# Designing a minibinder against a Brevibacterium nucleoside triphosphate pyrophosphatase

The target is a nucleoside triphosphate pyrophosphatase from Brevibacterium.

Target sequence: MNTIVTVLASSSPSRLSLLRQAGIEPVVIRPQVDENAVVEEVSPQSVIDEVALLAQTKAHAVITALAQDPHEDLVGTADTCVLIACDSLLELNGESVGKPGNAQATAEVWKRLRGKSAVLHTGHCIALLRRGRAGWDLIDQADAVGSTTLHTADISEEEIAAYCKTGEPFHVAGALTIDGYGAAFVKSLEGDHTNVIGLSIPLARTLVTGLGISWPKLWKITST

Starting minibinder sequence: MSEESRKRTNRFIRIFARGLEIYIERHKITDPEDRREAQKMFDGIFSVLFKAHMEELEKEEAQ

Predicted complex (target, then binder):
Amino acid sequence: MNTIVTVLASSSPSRLSLLRQAGIEPVVIRPQVDENAVVEEVSPQSVIDEVALLAQTKAHAVITALAQDPHEDLVGTADTCVLIACDSLLELNGESVGKPGNAQATAEVWKRLRGKSAVLHTGHCIALLRRGRAGWDLIDQADAVGSTTLHTADISEEEIAAYCKTGEPFHVAGALTIDGYGAAFVKSLEGDHTNVIGLSIPLARTLVTGLGISWPKLWKITST
Amino acid sequence: MSEESRKRTNRFIRIFARGLEIYIERHKITDPEDRREAQKMFDGIFSVLFKAHMEELEKEEAQ
């Protein structure tokens, strides 16, 4: 009996929620990556290159852990693993905007972001692993960056302050998410909305399919 | 990737992961924060070296 486990190499609650909404119940293995140190060492040339690099770094941190330990307590006895790692950054006027971290930084981002267009880039690294003797072996890997344009509303100082009070924007790339309070502040999108949330489901399907796995094989079907 | 390239890649991954274990052991790094910092340093180095490894495999397969 061949079973496939999906591993999400991410600390993001939004990415976990996206996979669950898509019918996938992943095992979460959180990568421990010094993102600033990696970016400094590699010096990526663009926001797109940066999110691709960081998604790959997160994937490889979990791949190396799985190479040394099968993690049977988490992944069970499956013989095949599809590992998904992502990184998201907002590009505004050619600059990357990550997680602002607090109310003051969030407000500063929104003063530049309101009434503008920006691009949310999400790097994807998806790895196909097979159970070996000591742990998991990497079979193949597929990488891509999803990019979605957002057009924001020209919100007031009072609305920015109220959004900060929710705490929602502090820990999301670009101080904005479309699946909560911030939904009202996005006028429109050009492209895939799941990419803005943190993981492009249709791009993930394309990458998984390219690795030789039919996307429905990842579904957890709970009713008949 | 080819079976030979896959075997070489997994050997690279395992050797690198083992290198971190040896580094921690030989330097007697026992503090959890210091272990996390060692791990982060190795992940940065891994990203550079793994990219170079994959590029070399691609050149070899194109020949």

Every structure and outcome here is a computed prediction, and no affinity has been measured.

## The binder's arginines 36 and 14

The first design changes binder arginine 36 to tyrosine, which may leave it about as potent as the starting sequence, our initial working design. Arg36, in the binder's second helix, rests against Gln32 in a target loop, and tyrosine does the same. Binder Phe50 also picks up a contact with target Leu138. The Gln32 contact seems not to require a positive charge, and the working design keeps its arginine.

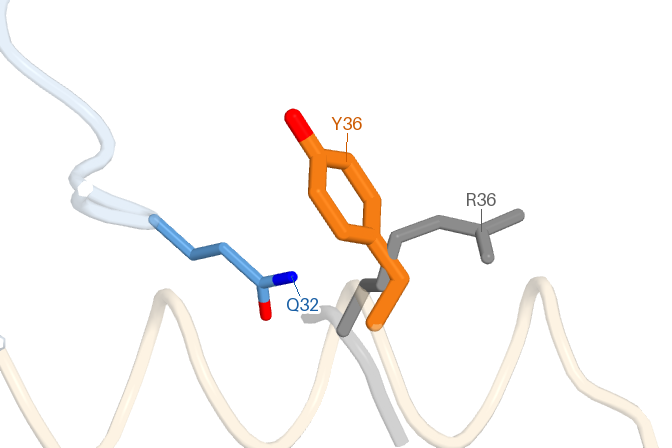
Binder arginine 36 to tyrosine beside target Gln32, with the old side chain in gray, the new one in orange and the target in blue. The close-ups each come from a single predicted structure, whose polar contacts are dashed; some don't hold up in repeat predictions, and the text doesn't count them.

Changing arginine 14 to valine together with glutamine 39 to isoleucine appears neutral for predicted binding. Arg14, in the first helix, forms a salt bridge with target Asp137 and a hydrogen bond to the backbone of Ala67, while binder Gln39 only grazes target Gln32. The variant docks differently, with Val14 against target Val38 and Ile39 against the target stretch from Leu138 to Gln141. A tie in another pose says little about either residue's original role. Neither edit is kept.

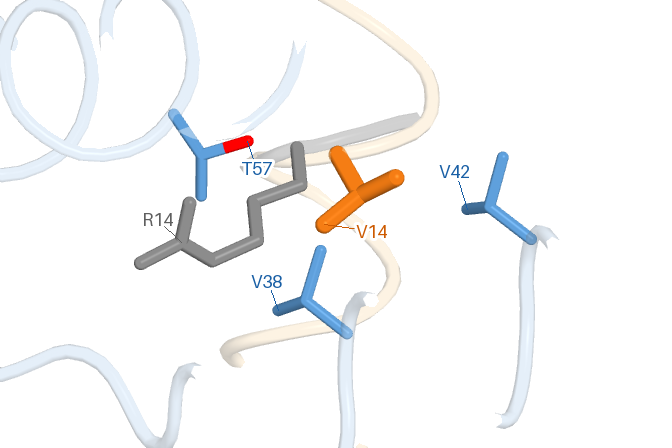
Arginine 14 to valine with target Val38, Val42 and Thr57, the old binder overlaid on the new pose.

## Around target Gln68 and His60

The next design takes alanine 17 to methionine and arginine 36 to lysine, and its predicted affinity falls sharply. In the working design, Ala17 in the first helix lies against target Gln68, and Arg36 against target Gln32. The variant has no reliable pose from which to read new contacts. Lysine preserves the charge whereas methionine adds considerable bulk, making position 17 the likelier cause, but this pair cannot settle the matter. Both edits are dropped.

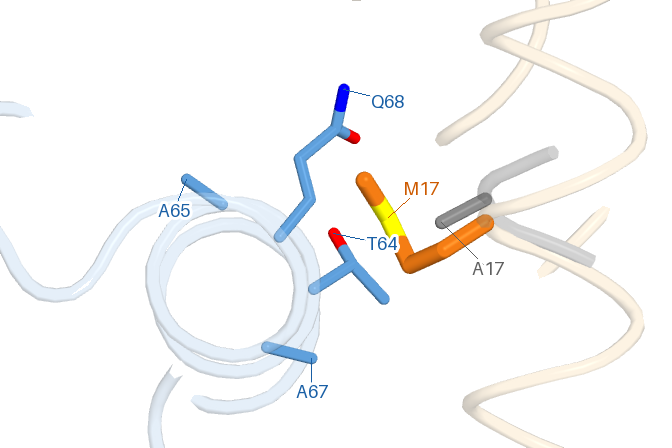
Alanine 17 to methionine near target Thr64, Ala65, Ala67 and Gln68.

The modeled complex suggests that phenylalanine 50 to methionine greatly loosens binding. Phe50, in the second helix, sits against His60 on a target helix; with methionine, the binder cannot be placed with confidence. Both side chains are hydrophobic, so the broad, rigid face of the ring may be what suits the histidine. Phe50 stays.

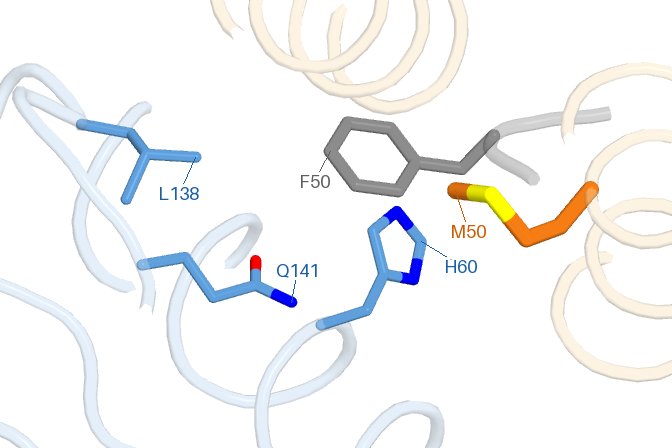
Phenylalanine 50 to methionine with target His60, Leu138 and Gln141.

Alanine 17 to leucine may make the binder far less potent than the working design. No dependable pose emerges, and this time position 17 alone is responsible. Alanine's methyl group already reaches target Gln68, so a larger side chain probably has too little room. That would also account for the methionine design. Alanine is retained.

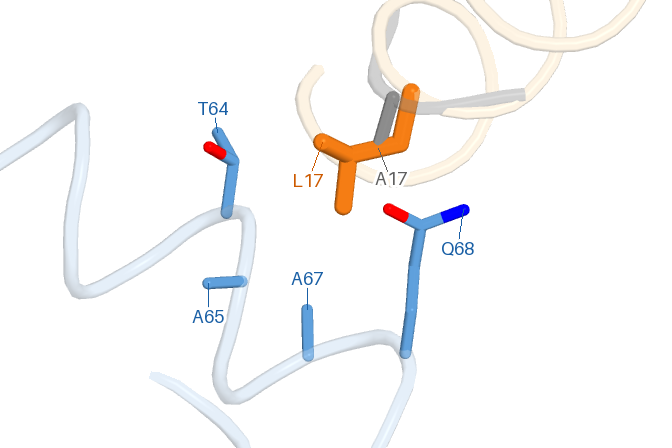
Alanine 17 to leucine, overlaid on the earlier design's pose, near target Thr64, Ala65, Ala67 and Gln68.

## Along the binder's first helix

In the predictions, threonine 9 to tryptophan appears to compromise binding. Thr9 only brushes Leu138 on a target strand, and the tryptophan design has no trustworthy pose. The contacts do not explain the loss, although the large indole ring could be hard to accommodate. A light contact need not mean there is space to fill, and the edit is discarded.

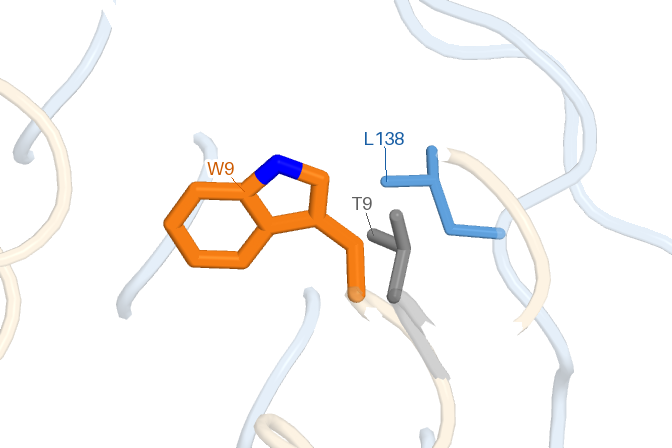
Threonine 9 to tryptophan beside target Leu138.

With asparagine 10 changed to tyrosine, the binder's predicted affinity drops steeply. Asn10 nestles against target Asp137 and Leu138 and hydrogen-bonds to the Leu138 backbone. The tyrosine variant finds no convincing placement. A short amide is well suited to meeting a strand's backbone, whereas tyrosine carries its polar group much farther out, on a bulky ring. Asn10 remains.

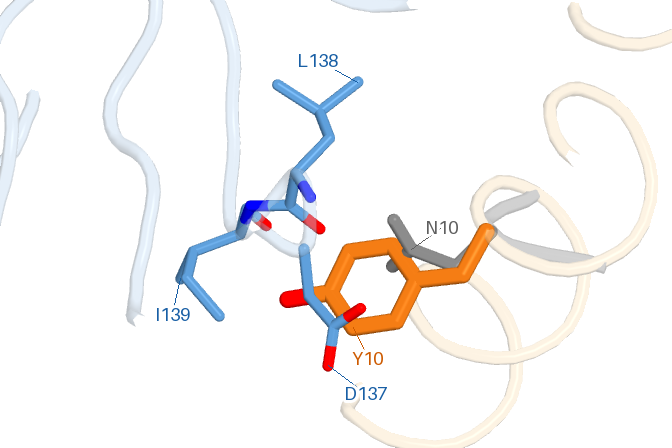
Asparagine 10 to tyrosine, superimposed on the earlier design's pose, with target Asp137, Leu138 and Ile139.

Modeling suggests that asparagine 10 to methionine also loosens binding greatly. Again the docking is uncertain. Methionine is slimmer and more flexible than tyrosine, but it has no amide to offer the target's Leu138 backbone. Together, the two designs suggest that this site needs a compact hydrogen-bonding group, and the working design is unchanged.

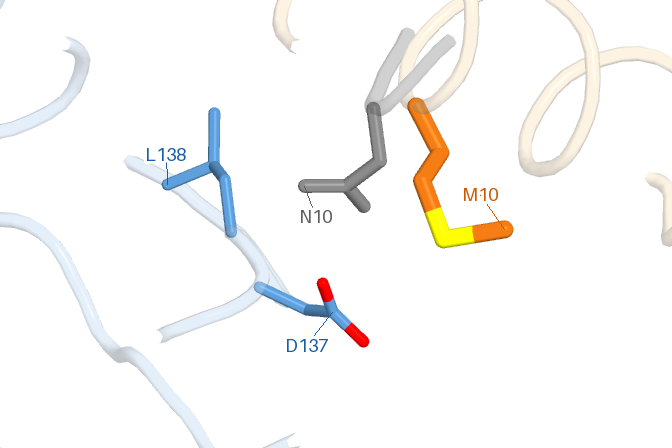
Asparagine 10 to methionine, placed on the earlier design's pose, beside target Asp137 and Leu138.

Alanine 17 to isoleucine, combined with glutamate 21 to arginine, may render the binder much less potent. Both original residues meet target Gln68, Ala17 by packing and Glu21 through a hydrogen bond, and the variant yields no credible pose. Crowding at position 17 would fit the methionine and leucine results, but the effect of reversing the charge at 21 cannot be separated from it. Neither edit goes forward.

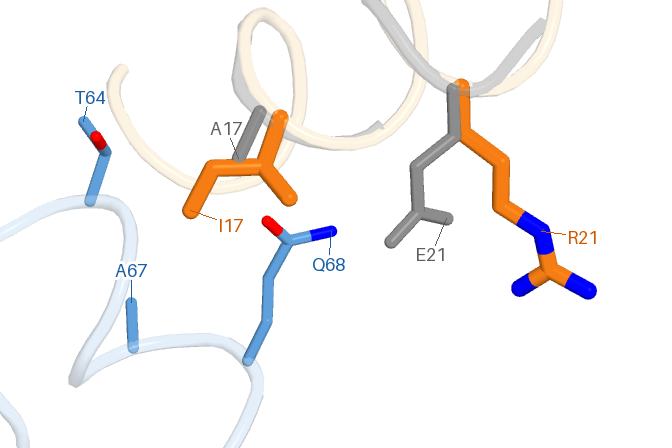
Alanine 17 to isoleucine and glutamate 21 to arginine, overlaid on the earlier design's pose, near target Thr64, Ala67 and Gln68.

## Along the binder's second helix

Arginine 36 to leucine appears to make no real difference to computed binding. Leucine leans on target Gln32 just as arginine does. Since charged, aromatic and aliphatic side chains all serve here, the contact is probably undemanding, which also makes lysine an unlikely cause of the earlier loss. The working design keeps Arg36.

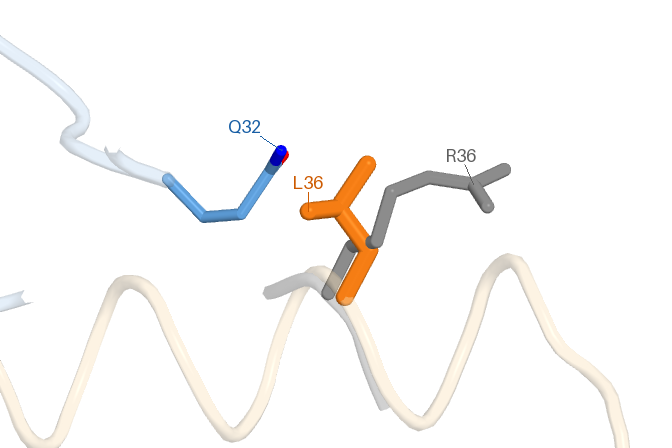
Arginine 36 to leucine beside target Gln32.

When the binder is modified by lysine 40 to serine and phenylalanine 50 to arginine, its expected affinity falls. Lys40 lies against Asp34 in the target loop, and Phe50 against target His60; the variant's pose is unresolved. Serine gives up lysine's reach and charge, while arginine replaces a nonpolar ring with a charged chain. Losing the ring fits the result with methionine at 50, though either edit could contribute. Both are set aside.

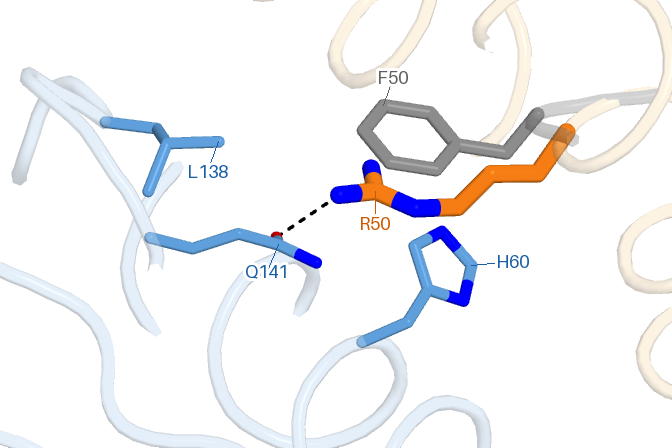
Phenylalanine 50 to arginine with target His60, Leu138 and Gln141.

The modeled complex indicates that phenylalanine 46 to leucine tightens binding. Phe46 contacts target His60 and Thr64, whereas Leu46 keeps only the His60 contact. A shorter contact list does not itself explain a gain, but the smaller hydrophobic side chain may let the helices settle together more comfortably. Notice that two phenylalanines touching the same histidine can have different requirements. The Leu46 variant becomes the working design.

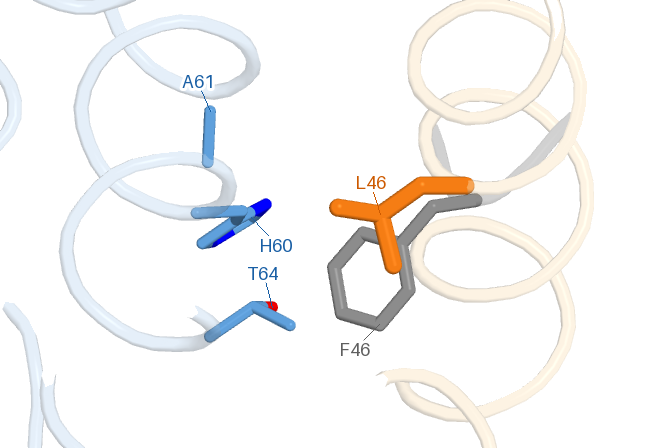
Phenylalanine 46 to leucine with target His60, Ala61 and Thr64.

Glutamine 39 to glutamate may leave potency about level with this new working design. Either residue merely skims target Gln32, so the added negative charge probably has little to act on. Elsewhere, binder Met1 gains packing against target Asp140 and binder Ser47 against target Val38, with no net predicted benefit. Gln39 stays.

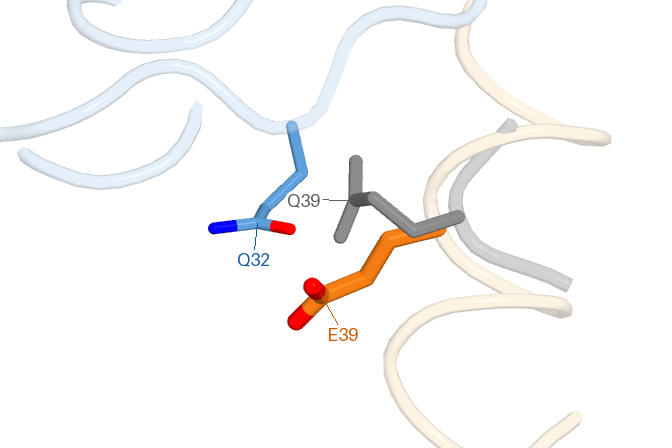
Glutamine 39 to glutamate near target Gln32.

Serine 47 to glutamine appears neutral in the predictions. In the working design, Ser47 lies just within reach of target Val38, Val42 and Thr57. The longer glutamine packs against target Leu53 and Thr57 and hydrogen-bonds to Thr57 and His60. The cost of ordering a flexible polar side chain and stripping away its water may cancel what those bonds supply. The edit is not adopted.

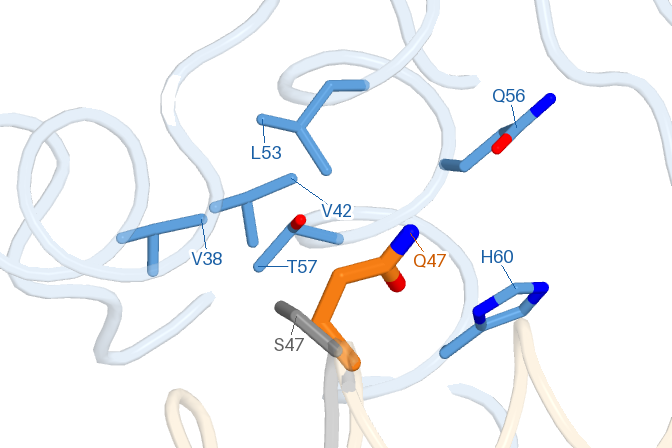
Serine 47 to glutamine among target Val38, Val42, Leu53, Gln56, Thr57 and His60.

## From the target's His60 helix to its Val33 loop

The next design carries isoleucine 13 to phenylalanine and aspartate 43 to serine, and its predicted affinity rises markedly. Ile13, in the first helix, contacts target Ile63, Thr64 and Leu138; Phe13 keeps Ile63 and brings an aromatic ring to His60. On the second helix, Ser43 preserves aspartate's packing against target Val33 and adds a hydrogen bond to the Asp34 backbone. It also removes a negative charge near that acidic residue.

Binder Lys40 shifts from target Asp34 to Gln32 and Val33. Two hydrogen bonds disappear, from binder Glu21 to target Gln68 and from the binder's Met1 backbone to target Asp140. Either edit could plausibly drive the gain, so the credit belongs to the pair, and both enter the working design.

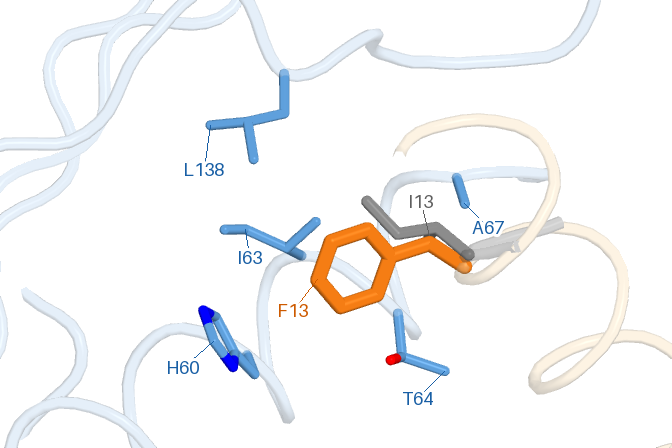
Isoleucine 13 to phenylalanine with target His60, Ile63, Thr64, Ala67 and Leu138.

The model suggests that serine 43 to glycine loosens binding. Glycine loses the packing against target Val33 and the hydrogen bond to the Asp34 backbone, leaving only glancing contact with Gln32 and Thr57. It also tends to destabilize helices. The serine side chain therefore seems useful and is kept, though this comparison does not tell us how much it improves on aspartate.

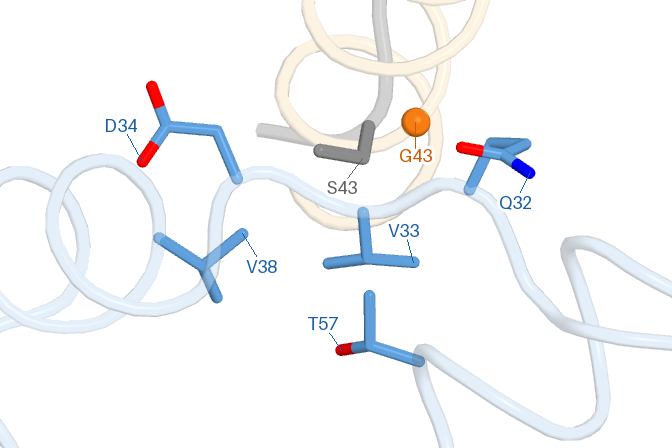
Serine 43 to glycine near target Gln32, Val33, Asp34, Val38 and Thr57.

Serine 47 to alanine may render the binder more potent. In the current working design, Ser47 hydrogen-bonds to target Thr57. Alanine gives up that bond and sits lightly among target Val38, Val42, Leu53 and Thr57, while binder Leu46 gains contact with target Ala61. A small, helix-favoring methyl group plausibly suits these largely nonpolar surroundings. As with glutamine, hydrogen bonds at this position seem to offer little net benefit. The edit is carried forward.

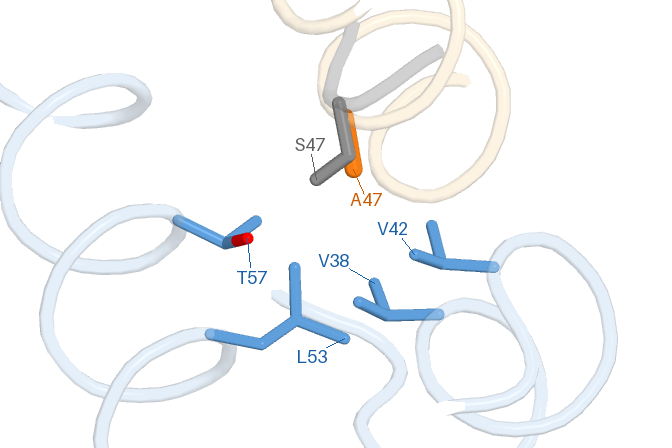
Serine 47 to alanine among target Val38, Val42, Leu53 and Thr57.

## The complex as a whole

The best design overall combines isoleucine 13 to phenylalanine, aspartate 43 to serine, phenylalanine 46 to leucine and serine 47 to alanine. It is predicted to bind far better than the starting design, and its interface is modeled with confidence.

Final sequence: MSEESRKRTNRFFRIFARGLEIYIERHKITDPEDRREAQKMFSGILAVLFKAHMEELEKEEAQ

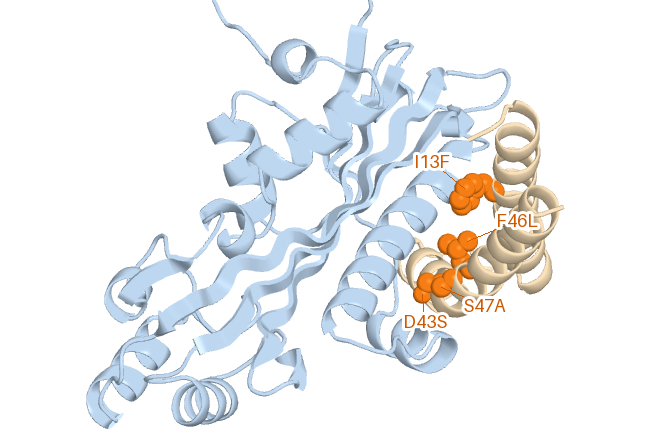
The whole final complex, with the target in pale blue, the binder in pale orange and the side chains that differ from the start as orange spheres.

## What this target wants from a binder

The predictions favor a hydrophobic cluster around target His60, made from binder Phe13, Leu46 and Phe50. Position 50 seems to need its aromatic ring, and position 46 does better with leucine than with phenylalanine. Phe13 is supported only in combination with Ser43.

On either side of this cluster, the models favor short polar side chains that reach the target's backbone: binder Asn10 to Leu138, and binder Ser43 to Asp34. Binder Arg14 retains its salt bridge with target Asp137, although its contribution is never isolated. Alanine is preferred at binder position 17, which ends up against target Thr64, and at 47, beside the target's valines and Leu53. Binder positions 36 and 39, near target Gln32, appear more forgiving.

The predictions argue against added bulk at 17, tryptophan at 9, long replacements for Asn10, loss of the ring at 50 and glycine at 43. On this surface, they favor side chains of the right size and polarity over those that simply make more contacts.